Designing an antibody Fv against a HicB family antitoxin

This site on a type II toxin-antitoxin system HicB family antitoxin from Desulfovibrionaceae mixes strands, loops and the start of a helix. It poses two chemical problems at once: covering aromatic and proline rings, and finding hydrogen-bond partners for the polar groups among them. All structures and outcomes here came from computer prediction, and none was verified experimentally.

Target sequence: MRITIQMTQESDLVWRASALELPEVEARGESPQRAAQKVQALALRRLAERLEGDDFVPVLEDIAFDMPYFEPVAER

Starting Fv: VH: DVKLQESGGGLVQPGGSLKLSCAASGFTIDKYLMSWVRQTPEKRLEWVAYITSEEGKTYYPDTVKGRFTISRDNAKNTLYLQMNSLKEDTAMYYCARSDRDKKYGNYMDVWGAGTTVTVSS VL: DIQMTQSPSSLSASLGGKVTITCKASQDLLKFLAWYQHKPGKGPRLLIHYASRLEPGIPSRFSGSGSGRDYSFSISNLEPEDIATYYCLQHQPPSTFGGGTKLEIK

Predicted complex (target, then binder):
Amino acid sequence: MRITIQMTQESDLVWRASALELPEVEARGESPQRAAQKVQALALRRLAERLEGDDFVPVLEDIAFDMPYFEPVAER
Amino acid sequence: DVKLQESGGGLVQPGGSLKLSCAASGFTIDKYLMSWVRQTPEKRLEWVAYITSEEGKTYYPDTVKGRFTISRDNAKNTLYLQMNSLKEDTAMYYCARSDRDKKYGNYMDVWGAGTTVTVSS
Amino acid sequence: DIQMTQSPSSLSASLGGKVTITCKASQDLLKFLAWYQHKPGKGPRLLIHYASRLEPGIPSRFSGSGSGRDYSFSISNLEPEDIATYYCLQHQPPSTFGGGTKLEIK
């Protein structure tokens, strides 16, 4: 399963990261590295909950994070 | 034209104090993250302070924490560095403006020419 | 703090030649790395941000690349004005710098 991390700087020291494939997974951190790490942790917990739940999900063979994915921003 | 100009450097004894100033022109200082960075005699660059554009939160490395204070005066459009208990602090001191890019992060896009602080007995 | 290891510490090259400088970080920078030119008596000049994005007005003979912990900076078609010291910088607060590379042109 590939998880694409998207990132935006909201203020001088606030970064927001989110997982494209897991839309409710997002986090904020004081650096892009910290925000990305938080999203990775949340994504892994969410996948663990799916595997532990009653839902029929495929066995996970691998997990990969594509880092970072930015939406185009027109200006500086 | 965007410009930064440092002043207030000089010769000081160990344990002494200095206050550096950085006058900004061509932009409004409180809209940017502002930094002090020093170049040591060994030609290494290291940050010594910064102040955020929004709430004016201040940050320092352990080497100067408790001795140095960054501040700004928005009416004078000037950044300051108060340096106390000077010791191994001989360096060229630069002020710098960080431009915020919502995608590409903060980076120091404008620097002054620097002011020299020499700490000698 | 993120440690930055810059190589080489100095180099000498011919006019019209090409040089490459590298920086290695102690952790993934997610491309948040800048390159600066520093000449005596002046403040550092920003050349490149986000590993590869040239600043307005910087000649295209300057280039940067890299990802993760490994980054490179190159100058092609070396000119006399390129005599300077070059620094990489991890530009998320708190900023940390490479040790610098002094470029001489023979």

Numbering is sequential along each chain. Binder residues are marked VH or VL, and unmarked residues are the target's. Each step was compared with the parent sequence, meaning the best design up to that point.

Step 1. The changes were VH D99→Y, VL F32→Y and VL Q92→S, made in a starting Fv that had no reliable pose to read contacts from. The modelled interaction got stronger, and this became the parent sequence. VL Y32 lay against P32 and VL S92 against W15 and P32, while VH Y99 made no lasting contact. An aromatic ring suits a proline surface, but no single change could be credited.

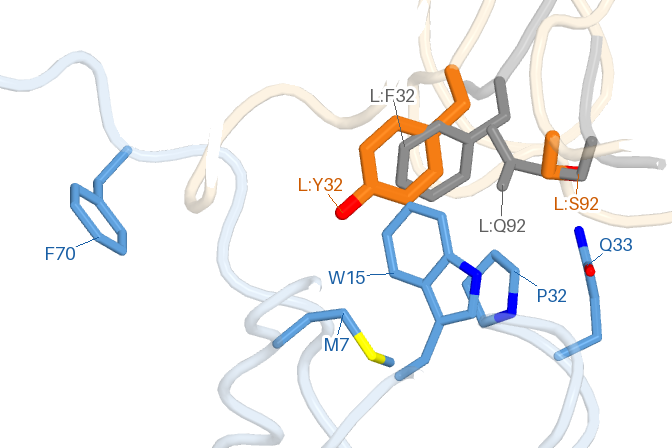
VL Q92→S and F32→Y near W15, P32 and Q33, with old side chains gray, new ones orange and target residues blue. Here and below, any dashes link polar atoms that lie close in one sampled model; a bond that most other predictions lack is treated as absent in the text.

Step 2. VH K57→R swapped one cation for another at a CDR-H2 position with no consistent target contact. Predicted affinity was essentially unchanged, so the lysine stayed. The arginine found no partner either.

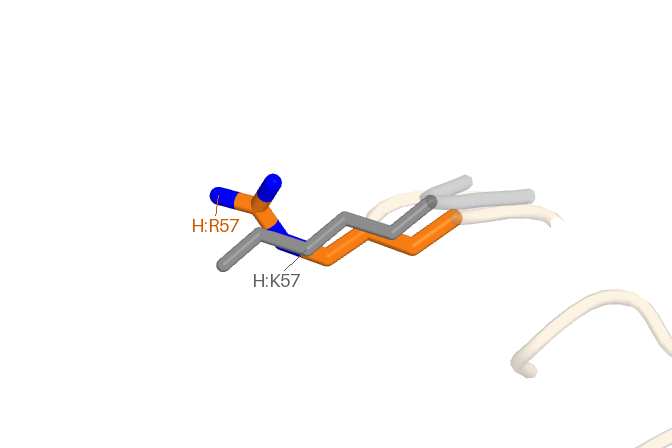
VH K57→R, with no target residue close enough to show.

Step 3. VH Y104→E and G105→E replaced residues that grazed P72 and Q9, respectively, while VL D28→Y altered one whose backbone hydrogen-bonded to Q33. The variant badly underperformed in silico. No dependable pose remained, perhaps because two new carboxylates were repelled by this acidic target.

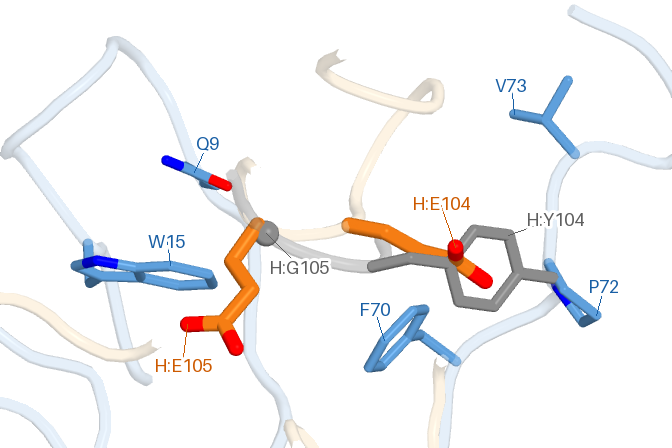
VH Y104→E and G105→E beside Q9, F70 and P72.

Step 4. VH K102→T changed a residue that rested on T8 and paired backbones with Q9. With it came VH G105→S, VL L29→G and VL Y50→F, at light contacts with Q9, Q33 and P68, respectively. The set was computed to be unfavorable. The pose became uncertain, possibly because exchanging glycines altered the loops' preferred shapes.

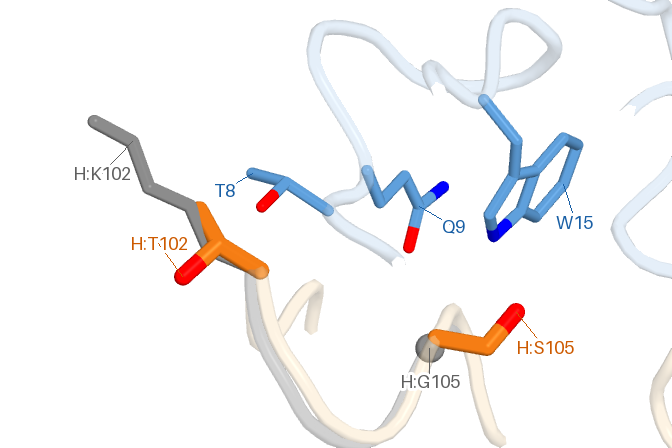
VH K102→T and G105→S near T8, Q9 and W15.

Step 5. VH R100→V removed packing on Q9 and S11, a hydrogen bond to the E10 backbone and a salt bridge with D12. It was combined with VL Q27→P (skimming Q33), VL Y32→T (against P32) and VL S52→G (no stable contact). Together they were expected to reduce affinity sharply. The model could no longer place the Fv reliably, and losing either large side chain might have contributed.

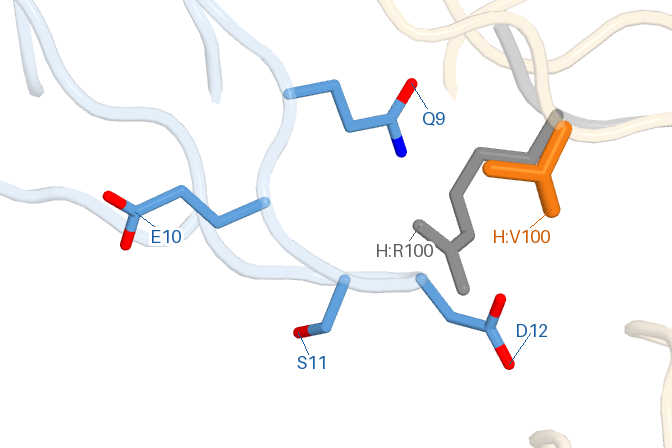
VH R100→V overlaid on the parent's pose, beside Q9, E10, S11 and D12.

Step 6. VH S53→P replaced a serine that hydrogen-bonded to D12 through both backbone and side chain. Alongside it were VH Y59→S, at a contact with L13, and VL P93→Y, at the edge of D12 and L13. The modelled interaction got much weaker, with no clear pose. Proline has neither an amide hydrogen nor a hydroxyl to offer D12, a plausible cause, though all three changes disturbed the grip on this loop.

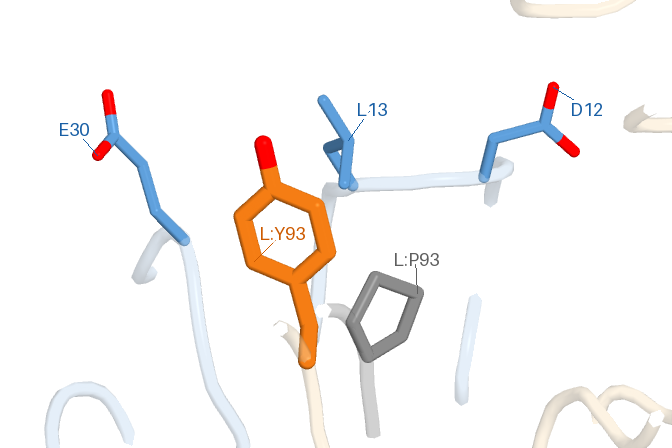
VL P93→Y overlaid on the parent's pose, near D12, L13 and E30.

Step 7. VH D101→G and Y104→V altered marginal contacts with Q9 and P72, VH N106→P a backbone hydrogen bond to Q9, and VL L30→F packing on P32 and M67. This combination was computed to be highly unfavorable. The binding mode was unresolved. Proline may have distorted CDR-H3, or phenylalanine may have crowded the leucine's space.

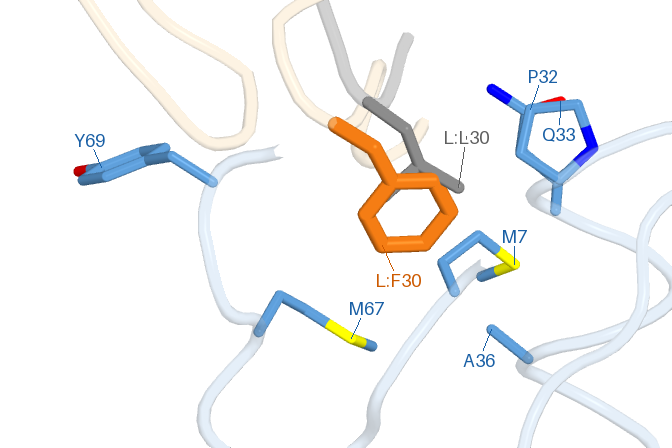
VL L30→F among P32, Q33, M67 and Y69.

Step 8. VL K31→T shortened a CDR-L1 side chain that only brushed Y69. It outperformed the parent sequence in silico and was carried forward. The threonine packed against Y69, and VL R53 gained contact with P72. A compact side chain probably settled against the ring more easily than a flexible lysine.

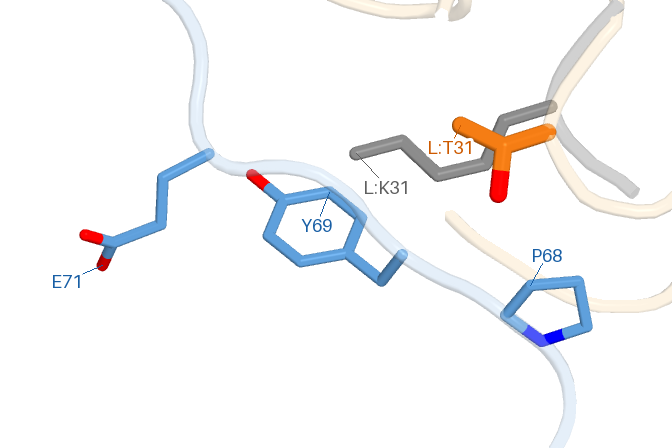
VL K31→T beside P68, Y69 and E71.

Step 9. VH R100→S, made alone, gave up the arginine's contacts from Q9 through D12, including the salt bridge. The change was expected to enhance affinity, and it was kept. The serine hydrogen-bonded to D12, VH Y59 engaged E30 and the VH D101 backbone bonded to Q9, although some contacts with T8, Q9 and L13 disappeared. A short donor apparently served D12 while leaving its neighbors room to settle.

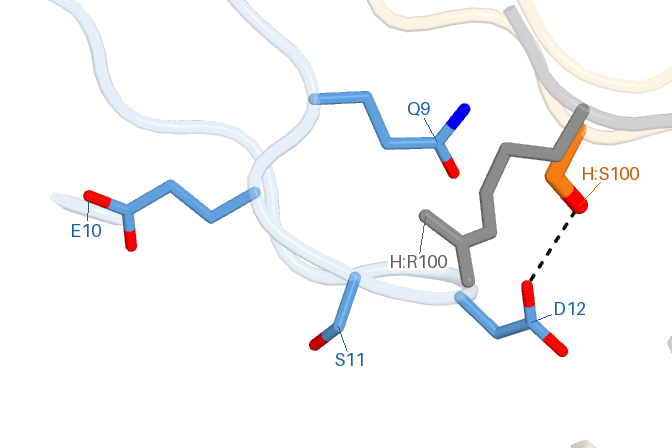
VH R100→S next to Q9, E10, S11 and D12.

Step 10. VL H49→R placed a cation at a framework position just touching E75. The variant fell far behind the parent sequence in silico. No salt bridge formed, and hydrogen bonds from CDR-H3 to T8, Q9 and E71 were lost despite gains elsewhere. The longer side chain may have displaced that loop.

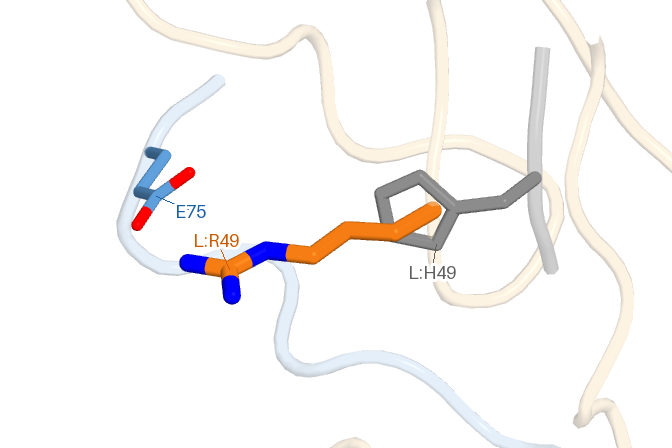
VL H49→R near E75.

Step 11. VL S92→I replaced a serine that sat against P32 and hydrogen-bonded to Q33. A large drop in affinity was predicted. No credible pose survived, suggesting that a bulky, β-branched side chain fitted poorly at the start of the helix.

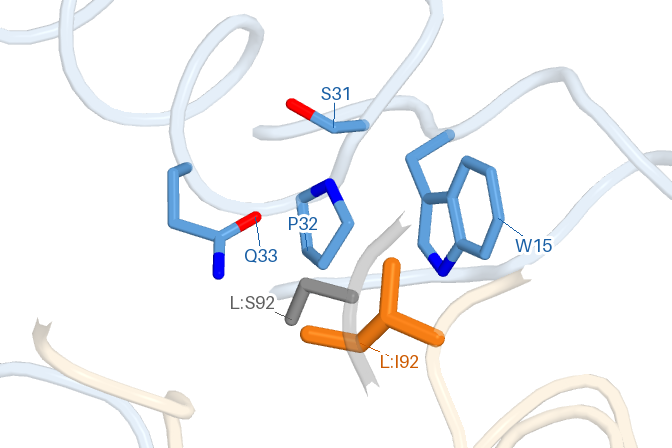
VL S92→I beside W15, S31, P32 and Q33.

Step 12. VL L54→P changed a residue in slight contact with E75. The modelled interaction was about as strong as before, and the leucine was retained. The proline made no lasting contact and the salt bridge between VL R53 and E75 vanished, so that peripheral ion pair probably mattered little.

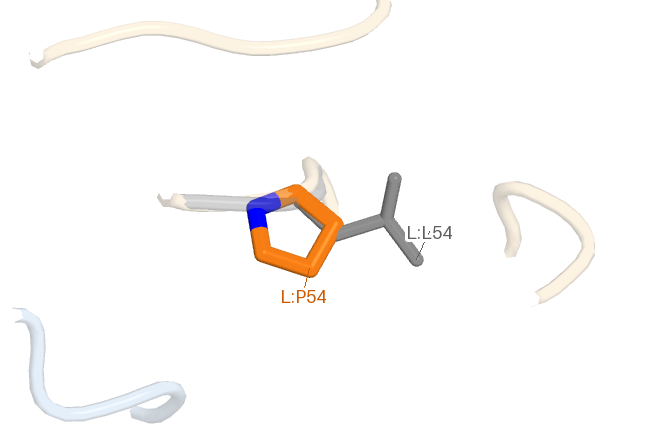
VL L54→P, with no target residue within drawing range.

Step 13. VL Y32→R exchanged the ring lying on W15 and P32 for a charged chain. This was computed to be strongly unfavorable. The pose became unreliable, as it had in the variant with threonine here, which pointed to a need for a flat aromatic face.

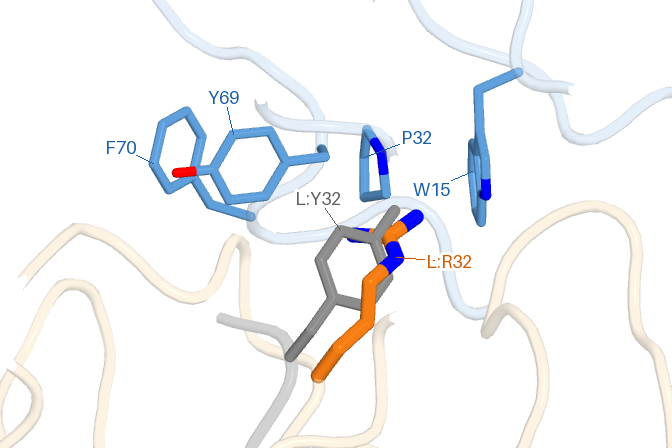
VL Y32→R among W15, P32, Y69 and F70.

Step 14. VL Y50→G removed a side chain that packed on Y69 and F70 and hydrogen-bonded to the F70 backbone. The modelled interaction weakened greatly. Glycine scarcely reached F70, and distant VH contacts with D12 and E30 were lost. New hydrogen bonds, including one from VL T31 to F70, apparently could not replace the aromatic packing.

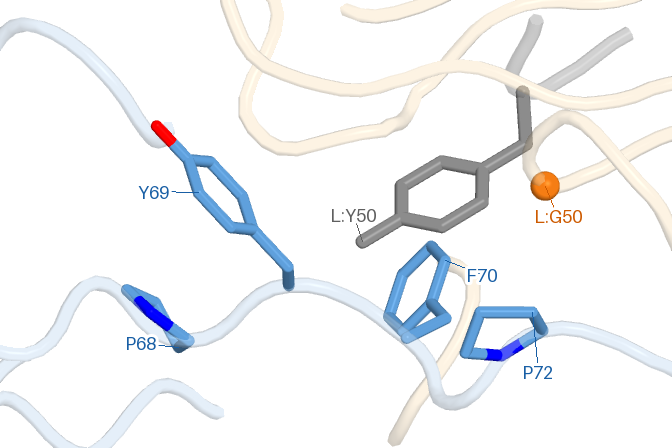
VL Y50→G beside P68, Y69, F70 and P72.

Step 15. VH K57→R and VL H91→N changed residues without stable contacts. They accompanied VH D101→N, whose backbone bonded to Q9, and VL S92→A, at the contact with P32 and Q33. The set was expected to enhance affinity and became the parent sequence. VH R57 now hydrogen-bonded to the D12 backbone and VH N101 kept the Q9 bond, while VL A92 only grazed S31 and Q33 and VL N91 stayed unengaged. The new bond or the removal of a negative charge may have offset bonds lost to T8 and E30, though arginine alone had made no difference earlier.

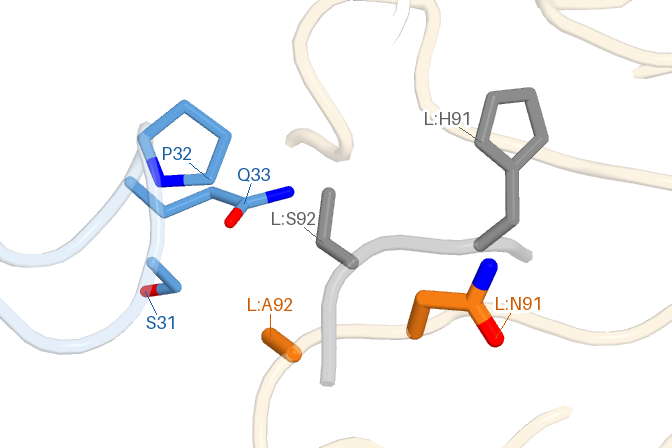
VL S92→A and H91→N near S31, P32 and Q33.

Step 16. VH L33→M, VH K103→I and VL R53→I replaced residues packing on L13, F70 and P72, respectively, and VL L29→Q changed one whose backbone bonded to Q33. The variant underperformed by a wide margin in silico. Both isoleucines kept their partners, but the methionine shifted to D12, and hydrogen bonds to Q9, D12 and Q33 were lost. Those losses, and the removal of two cations, probably outweighed new contacts with E30, P72 and V73.

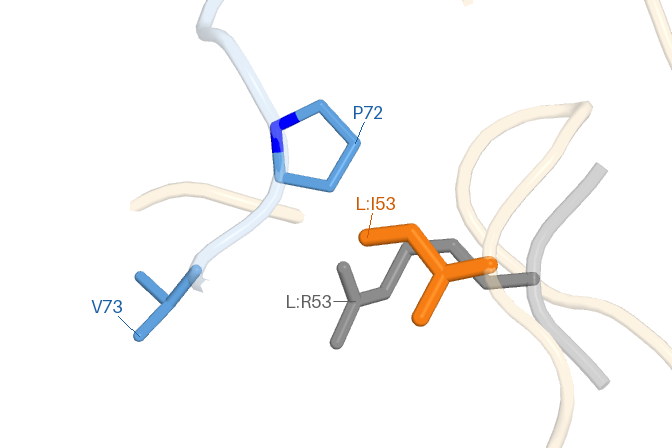
VL R53→I beside P72 and V73.

Step 17. VH R57→K, VH S100→R, VL Y32→F and VL A92→Q restored starting residues. The VH pair had been hydrogen-bonding to D12, VL Y32 covering W15 and P32, and VL A92 skirting S31 and Q33. Affinity was expected to fall steeply. Both new VL residues packed on W15 and P32, and VH R100 regained its salt bridge, but VH K57 made no contact and backbone bonds to Q9 and Q33 disappeared. As in step 9, the long arginine may have hindered its neighbors.

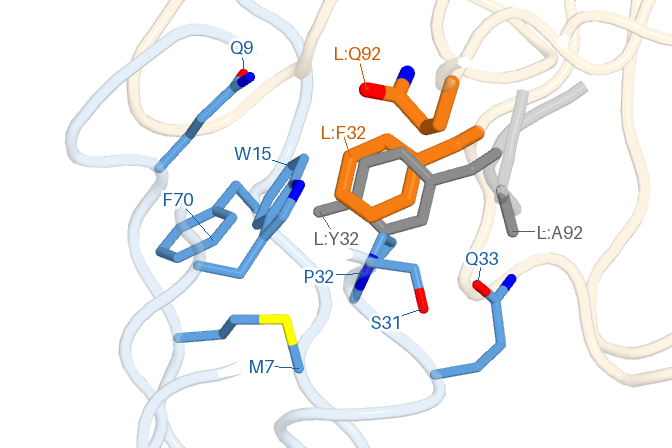
VL Y32→F and A92→Q near W15, P32 and Q33.

Step 18. VH L33→V shortened the side chain on L13, VH R57→Y replaced a donor to the D12 backbone, and VL R53→K altered the contact with P72. The modelled interaction got far weaker. With no trustworthy pose the cause was unclear, though both VH changes could have loosened the hold on D12 and L13.

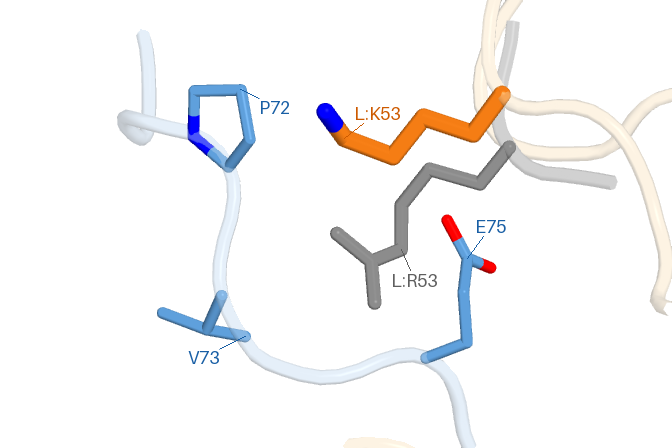
VL R53→K near P72, V73 and E75.

The best design was the one from step 15, which far outperformed the start in silico and had a confidently modelled interface. It carried VH K57→R, D99→Y, R100→S and D101→N, with VL K31→T, F32→Y, H91→N and Q92→A.

Final Fv: VH: DVKLQESGGGLVQPGGSLKLSCAASGFTIDKYLMSWVRQTPEKRLEWVAYITSEEGRTYYPDTVKGRFTISRDNAKNTLYLQMNSLKEDTAMYYCARSYSNKKYGNYMDVWGAGTTVTVSS VL: DIQMTQSPSSLSASLGGKVTITCKASQDLLTYLAWYQHKPGKGPRLLIHYASRLEPGIPSRFSGSGSGRDYSFSISNLEPEDIATYYCLQNAPPSTFGGGTKLEIK

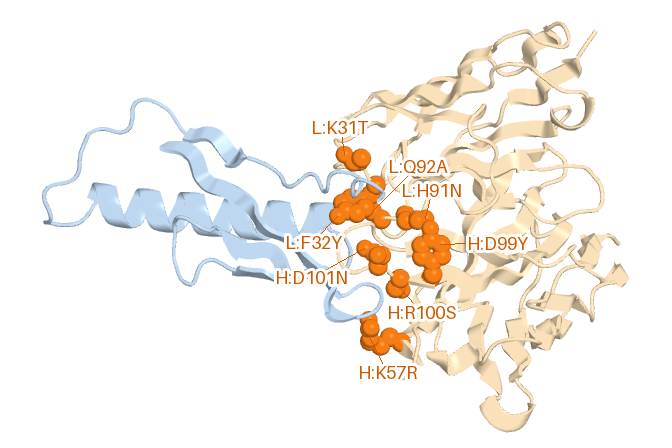
The final complex, with the target pale blue, the binder pale orange and side chains that differ from the start as orange spheres.

For this target, the predictions favored aromatic rings at VL Y32, against W15 and P32, and at VL Y50, against Y69 and F70, with compact VL T31 beside Y69. They favored hydrogen-bond donors around D12, namely VH S53, R57 and S100, with serine preferred over arginine at VH 100. The final model also covered L13 with VH L33, Y50 and Y59 and VL P93. CDR-H3 bonded to Q9 through VH N101, K102 and N106, and packed on F70 through VH K103 and Y104.

The predictions disfavored losing either VL aromatic ring, putting isoleucine where a small residue served at VL 92, and reaching toward E75 with arginine at VL 49. Glutamates in CDR-H3 and prolines at backbone hydrogen-bonding positions also looked worth avoiding, though they were only tested alongside other changes.